# Side-chain replacements in a minibinder for a Mycobacteriales aminotransferase

The target is an aminotransferase from Mycobacteriales, or possibly one domain of it.

Target sequence: MRAVTSTELRDHLLRGKPYAFDPYRGTDLAQGVPRPFKAAKLGLEPFRYCPLCGRRMVTQVLPNGWTARCSRHGEISSYLFEH

The starting minibinder has 65 residues: GPYDSNPPVGMRVYEDDNGNIVIDLKLGKRVWRLILPKDVDDDVVDEIIRFHARLMILYVKLQSQ

Predicted starting complex, target first:
């Protein structure tokens, strides 16, 4: 049986929904916060904790950006935050 | 996606089975691993990641000259 990769985290962020957990500290934001950090952190500072569940992510940083994968909610990349 | 599964330059940051923070850095064929205790302050982890990211960028600049 093949595993299906979740897009839940990507979709959540694309829709601008509030963060349940701080992606750099893993702290529970209780009531949700629409972006608990400054945009400057998004460059070469990958998310380390899943905004949906707070679990630590597996992240990869490259010269041109980063990816971060939550085992439950899928993978995102810094591309989501570029203009 | 925009990132190779085995890029020539890159860094992976993840948690091992003991909760330690592992940073794997690859600069071409050179690889090394830094393991930080799980109780390291997240601000310190951010600074260490930023340092490794700068090493990657400098390495790429040297390769392009």
């Amino acid at each position: 049986m093949r595993a299906v990769t979740s897009t839940e985290l990507r979709d959540h962020l694309l829709r601008g929904k509030p963060y349940a957990f701080d992606p750099y500290r893993g702290t529970d934001l209780a009531q949700g916060v629409p972006r608990p950090f400054k945009a400057a952190k998004l460059g070469l500072e990958p998310f380390r904790y899943c905004p949906l569940c707070g679990r630590r992510m597996v992240t990869q940083v490259l010269p041109n950006g980063w990816t971060a994968r939550c085992s439950r909610h899928g993978e995102i990349s810094s591309y989501l935050f570029e203009h | 996606g925009p990132y190779d599964s085995n890029p020539p330059v890159g860094m992976r940051v993840y948690e091992d089975d003991n909760g330690n923070i592992v940073i794997d850095l690859k600069l071409g064929k050179r690889v090394w691993r830094l393991i930080l205790p799980k109780d390291v302050d997240d601000d310190v982890v951010d600074e260490i990641i930023r340092f490794h990211a700068r090493l990657m960028i400098l390495y790429v600049k040297l390769q392009s000259q």

The target's site includes a strand from Val58 to Leu62, the loop after it at Pro63, and a charged patch of Arg25, Lys41, Glu45 and Arg48. All structures and binding effects here are computed, not measured, and may be mistaken. Each variant is built from and compared with the reference, the best design so far.

## E15I and I49R

Binder Glu15, on the first strand, forms a salt bridge with target Arg56, while Ile49, on the binder's helix, grazes target Pro46 and Arg48. Is it true that the E15I/I49R variant and the reference have about equal predicted affinity?

No, the variant is predicted to bind far worse. It has no reliable pose, but it probably loses a salt bridge while bringing positive charge near target Arg48.

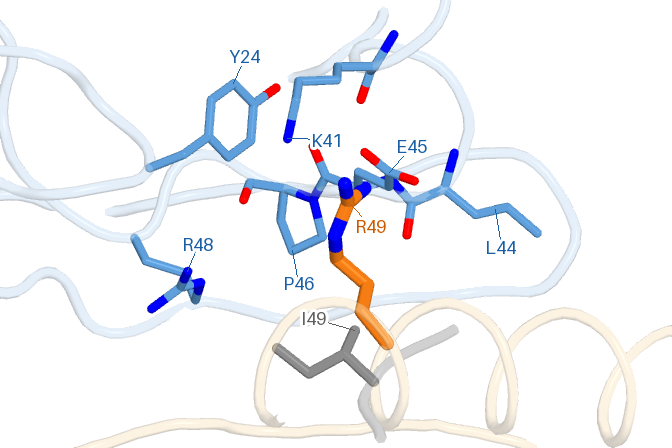
I49R laid onto the reference pose, with the old side chain gray, the new one orange, and target residues, including Pro46 and Arg48, blue. Here and below, any dashes link polar atoms that lie close in one sampled model; the text goes by what most predictions agree on, which may be fewer bonds.

## E15L

Here only binder Glu15, the partner of target Arg56, changes. Does E15L improve or worsen predicted binding?

It worsens it. No dependable pose emerges, but leucine, like isoleucine, cannot pair with arginine, which suggests that the negative charge matters.

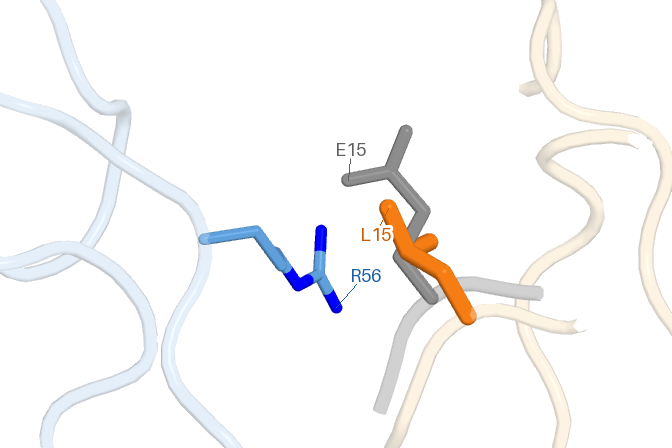
E15L beside target Arg56.

## D46E and R50N

On the binder's helix, Asp46 forms salt bridges with target Arg25, Lys41 and Arg48, and binder Arg50 with target Glu45. Should D46E and R50N be carried forward?

No, they are predicted to undermine binding. Glu46 keeps only the bridge to target Lys41 and lies near the like-charged Glu45, which binder Asn50 scarcely reaches. Either replacement could be upsetting the charge network.

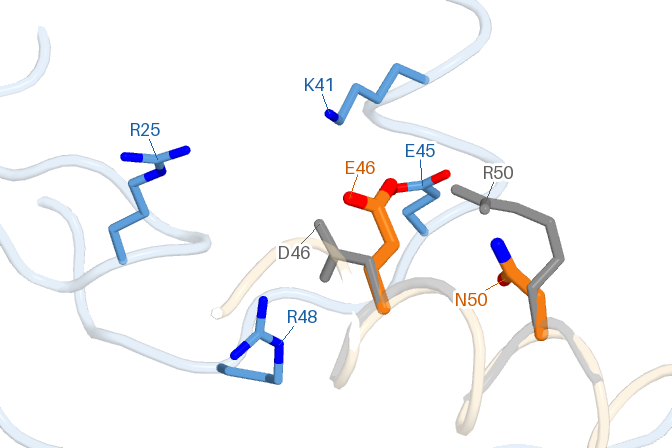
D46E and R50N with target Arg25, Lys41, Glu45 and Arg48.

## I49L and M56Q

Binder Ile49 brushes target Pro46 and Arg48, and Met56, further along the binder's helix, rests against target Val61 and Leu62. Do I49L and M56Q give better predicted affinity than the reference has?

No, predicted affinity is poorer. The pose is uncertain; polar glutamine may suit the hydrophobic patch badly, though leucine could also contribute.

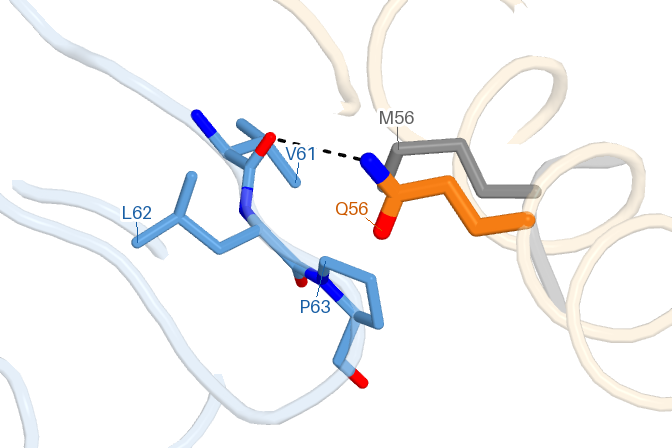
M56Q with target Val61, Leu62 and Pro63.

## D46W

Binder Asp46 pairs with target Arg25, Lys41 and Arg48. Is the D46W variant expected to bind less or more tightly than the reference?

Less tightly, in the prediction, and without a convincing pose. A bulky, neutral ring presumably cannot substitute for a small acid among three positive charges.

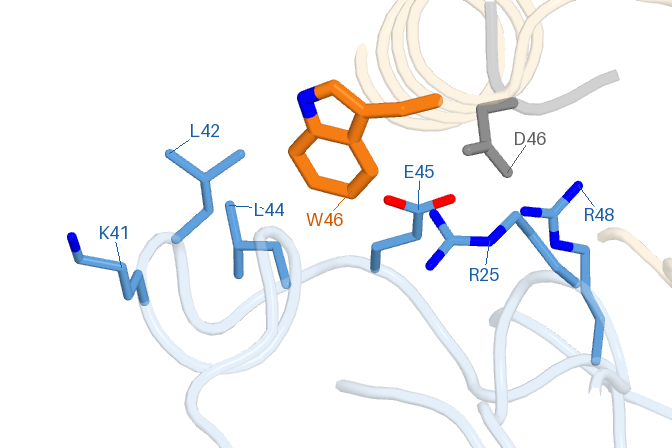
D46W with target Arg25, Lys41, Glu45 and Arg48.

## M11W and Y14W

On the binder's first strand, Met11 lies against target Val61 and shares a backbone hydrogen bond with it, while binder Tyr14 contacts target Val58. Does predicted binding go down after M11W and Y14W?

Yes, sharply. The variant cannot be placed with confidence. Either large ring might crowd the pairing of binder and target strands.

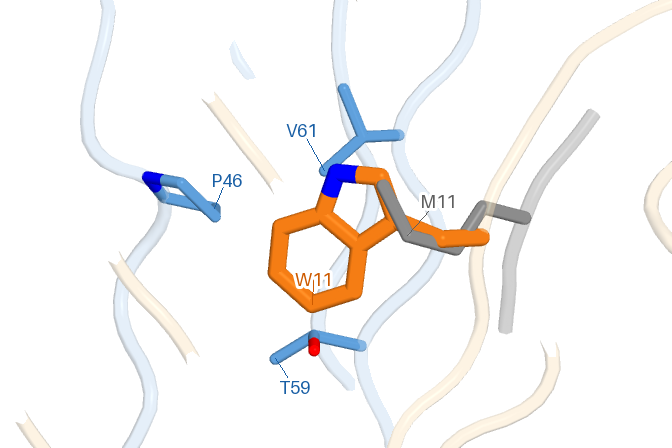
M11W with target Pro46, Thr59 and Val61.

## Y3E and P7A

In the binder's opening loop, Tyr3 contacts target Leu62, Gly65, Trp66 and Thr67 and hydrogen-bonds to Ser78; binder Pro7 also meets target Leu62. Is it true that Y3E with P7A leaves predicted binding about the same?

No, the variant is predicted to bind worse. Neither new residue keeps a consistent contact, so the loop seems to lose useful packing.

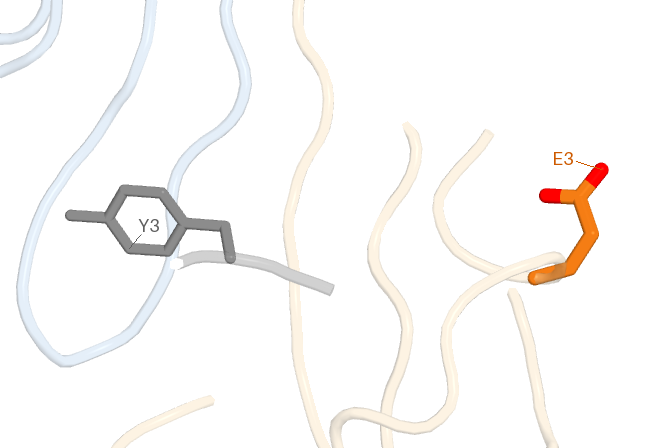
Y3E, with the old binder laid onto the new pose and no target residue near enough to draw.

## R50H and M56F

Binder Arg50 pairs with target Glu45, and binder Met56 sits against target Val61 and Leu62. Do R50H and M56F improve or worsen predicted binding?

They worsen it greatly, leaving no trustworthy pose. Mostly neutral histidine would weaken the charge pair, and rigid phenylalanine may fit poorly where flexible methionine lies.

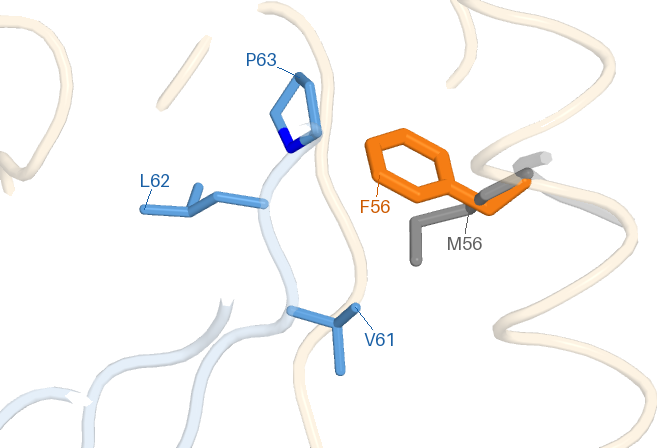
M56F with target Val61, Leu62 and Pro63.

## V9A

Binder Val9, on the first strand, only skims target Leu62 and Pro63. Should V9A be kept?

No, it is predicted to weaken binding. Alanine makes the same faint contacts, so these do not explain the loss. Valine's greater preference for strands may matter.

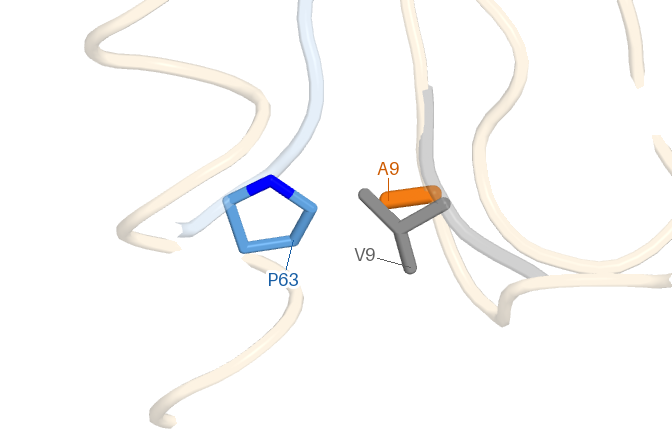
V9A beside target Pro63.

## A53H

Binder Ala53, on the helix, has no lasting contact with the target. Does A53H give better predicted affinity than the reference has?

Yes, far better, and this variant becomes the reference. His53 lies against target Val61 and Pro63 and hydrogen-bonds to the backbone of Leu62 and Pro63. Binder Ile57 gains contact with target Pro63, while binder Tyr3 loses target Thr67. Histidine apparently spans a gap that alanine cannot, offering both a flat surface and polar ring nitrogens.

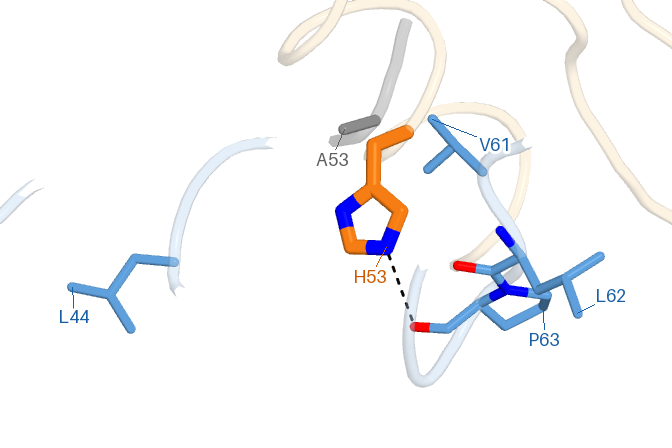
A53H with target Leu44, Val61, Leu62 and Pro63.

## G1P and V60E

Binder Gly1 makes no stable target contact, and Val60, on the binder's helix, now only grazes target Pro63. Is the G1P/V60E variant expected to bind less or more tightly?

More tightly, by prediction, so both replacements enter the reference. Pro1 meets target Leu62, Gly65 and Tyr79, binder Glu60 settles against target Pro63, and binder Ile21 reaches target Arg56. The added packing probably helps, though neither replacement is tested alone.

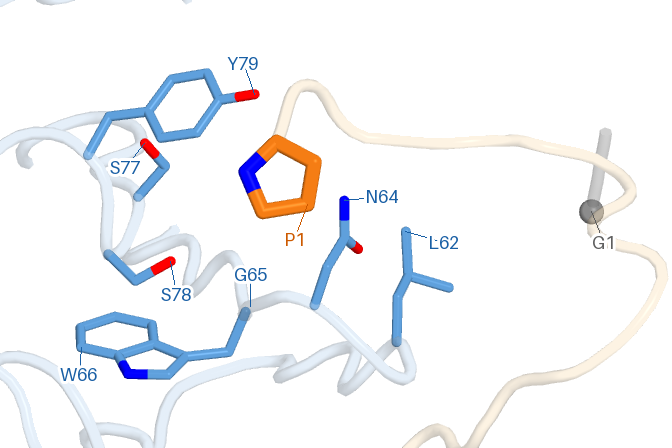
G1P, with the old binder laid onto the new pose, near target Leu62, Gly65 and Tyr79.

## V13I

Binder Val13, on the first strand, shares a backbone hydrogen bond with target Thr59. Does predicted binding go down after V13I?

Yes, by a lot. The bond survives and binder Arg12 gains target Val58, but binder Pro1 loses target Leu62 and Gly65, and binder Tyr3 loses target Gln60. In this sequence, the extra bulk may shift the binder enough to loosen its opening loop.

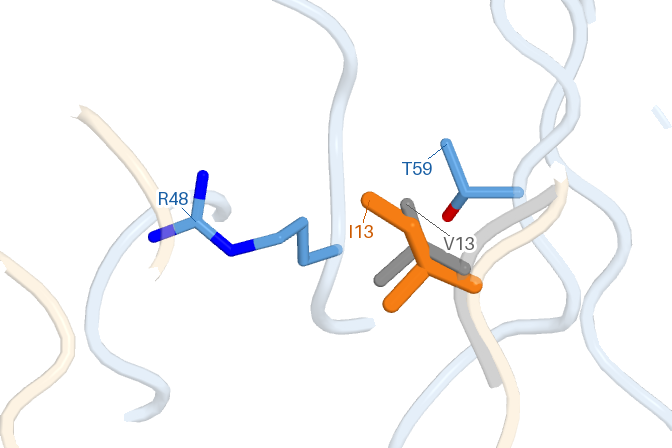
V13I with target Arg48 and Thr59.

## D17E

Binder Asp17 sits in a loop without persistent target contacts. Is it true that the D17E variant and the reference have about equal predicted affinity?

Yes, and the reference stays unchanged. Glu17 keeps the charge and likewise stays clear of the target, which probably explains the tie.

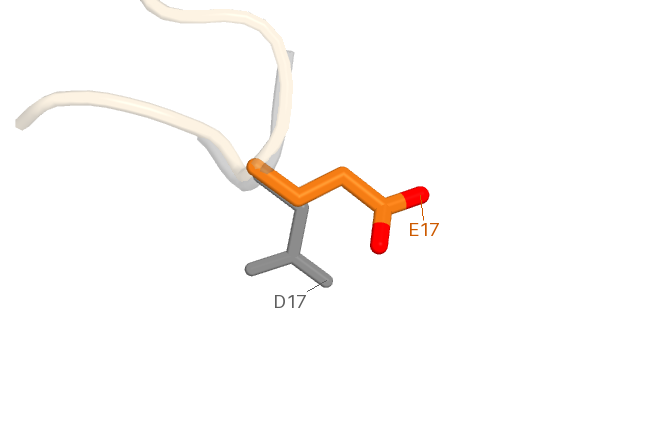
D17E, with no target residue near enough to draw.

## M11Q and R12P

Binder Met11 contacts target Val61 and pairs with its backbone, while binder Arg12 leans on target Gln60. Do M11Q and R12P improve or worsen predicted binding?

They worsen it severely, and the pose is unresolved. Proline lacks a backbone hydrogen-bond donor and may distort the strand, though glutamine could also weaken packing.

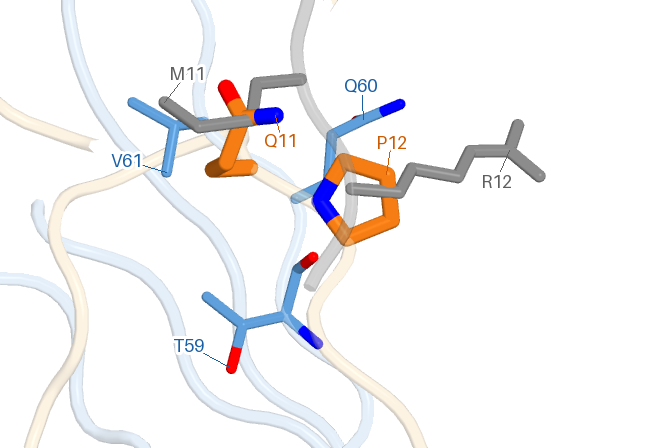
M11Q and R12P laid onto the reference pose, with target Thr59, Gln60 and Val61.

## V13I and H52Y

Binder Val13 hydrogen-bonds to the backbone of target Thr59, whereas His52, on the binder's helix, has no regular target contact. Should V13I and H52Y go forward together?

Yes, they are predicted to boost binding, and both join the reference. Ile13 keeps the bond and now also presses against target Thr59. Binder Ile49 gains packing with target Pro46, while binder Asp42 loses packing with target Arg48. Since V13I alone fares far worse, Tyr52 makes the difference in this background. It has no consistent target contact, so it may act indirectly, through the binder's fold.

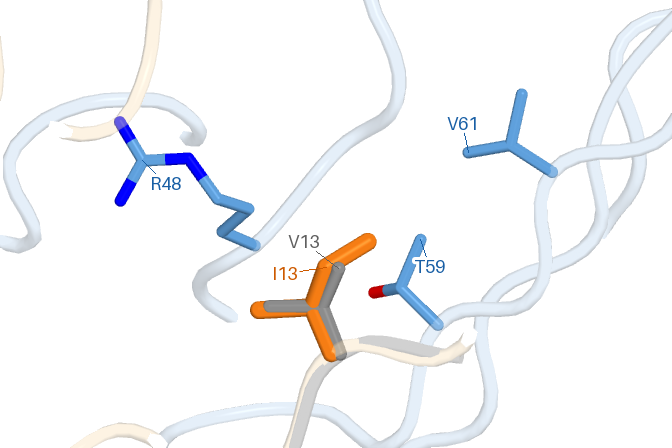
V13I with target Arg48, Thr59 and Val61.

## M56V

Binder Met56 now covers target Val61, Leu62 and Pro63. Does M56V give better predicted affinity than the reference has?

No, predicted affinity is far poorer. Val56 reaches only target Pro63. Binder Tyr52 picks up target Val61 and Leu62, but binder Pro1 loses target Leu62, Asn64 and Gly65. Valine seems too short; together with the glutamine and phenylalanine variants, this suggests a need for a long, flexible, nonpolar side chain.

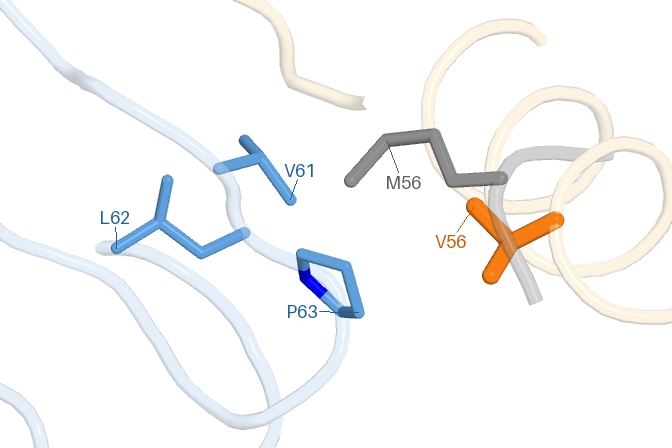
M56V with target Val61, Leu62 and Pro63.

## The resulting design and the target's preferences

The best design carries G1P, V13I, H52Y, A53H and V60E, and is predicted to bind far better than the start, with a confidently modelled interface.

Its sequence: PPYDSNPPVGMRIYEDDNGNIVIDLKLGKRVWRLILPKDVDDDVVDEIIRFYHRLMILYEKLQSQ

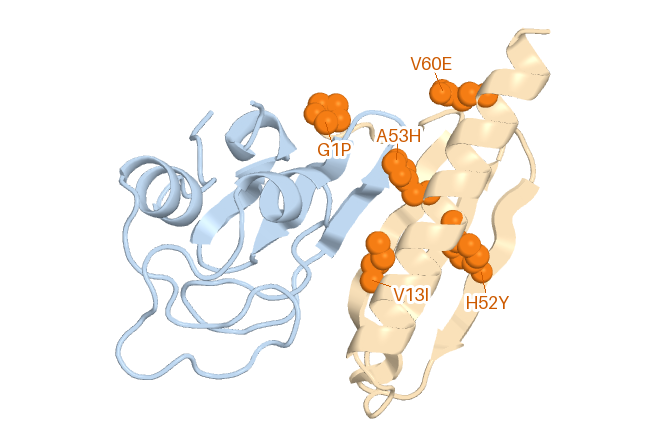
The final complex, with the target pale blue, the binder pale orange, and side chains that differ from the start as orange spheres.

The predictions favor a binder strand that pairs through positions 11 and 13 with target Val61 and Thr59, plus an acid at 15 for target Arg56. Facing the charged patch, they favor keeping binder Asp46 and Arg50, alongside Asp42 and Asp43. Around target Val61 to Pro63, they favor histidine at binder position 53 for packing and hydrogen bonding, and flexible methionine at 56. Binder Pro1 with Glu60, and Ile13 with Tyr52, are supported as pairs.

The predictions argue against removing charge partners, enlarging binder Asp46, shortening Val9 or Met56, and using Ile13 without Tyr52. On the evidence of paired replacements, they also disfavor stripping the rings from the binder's opening loop and putting tryptophans or proline into its pairing strand.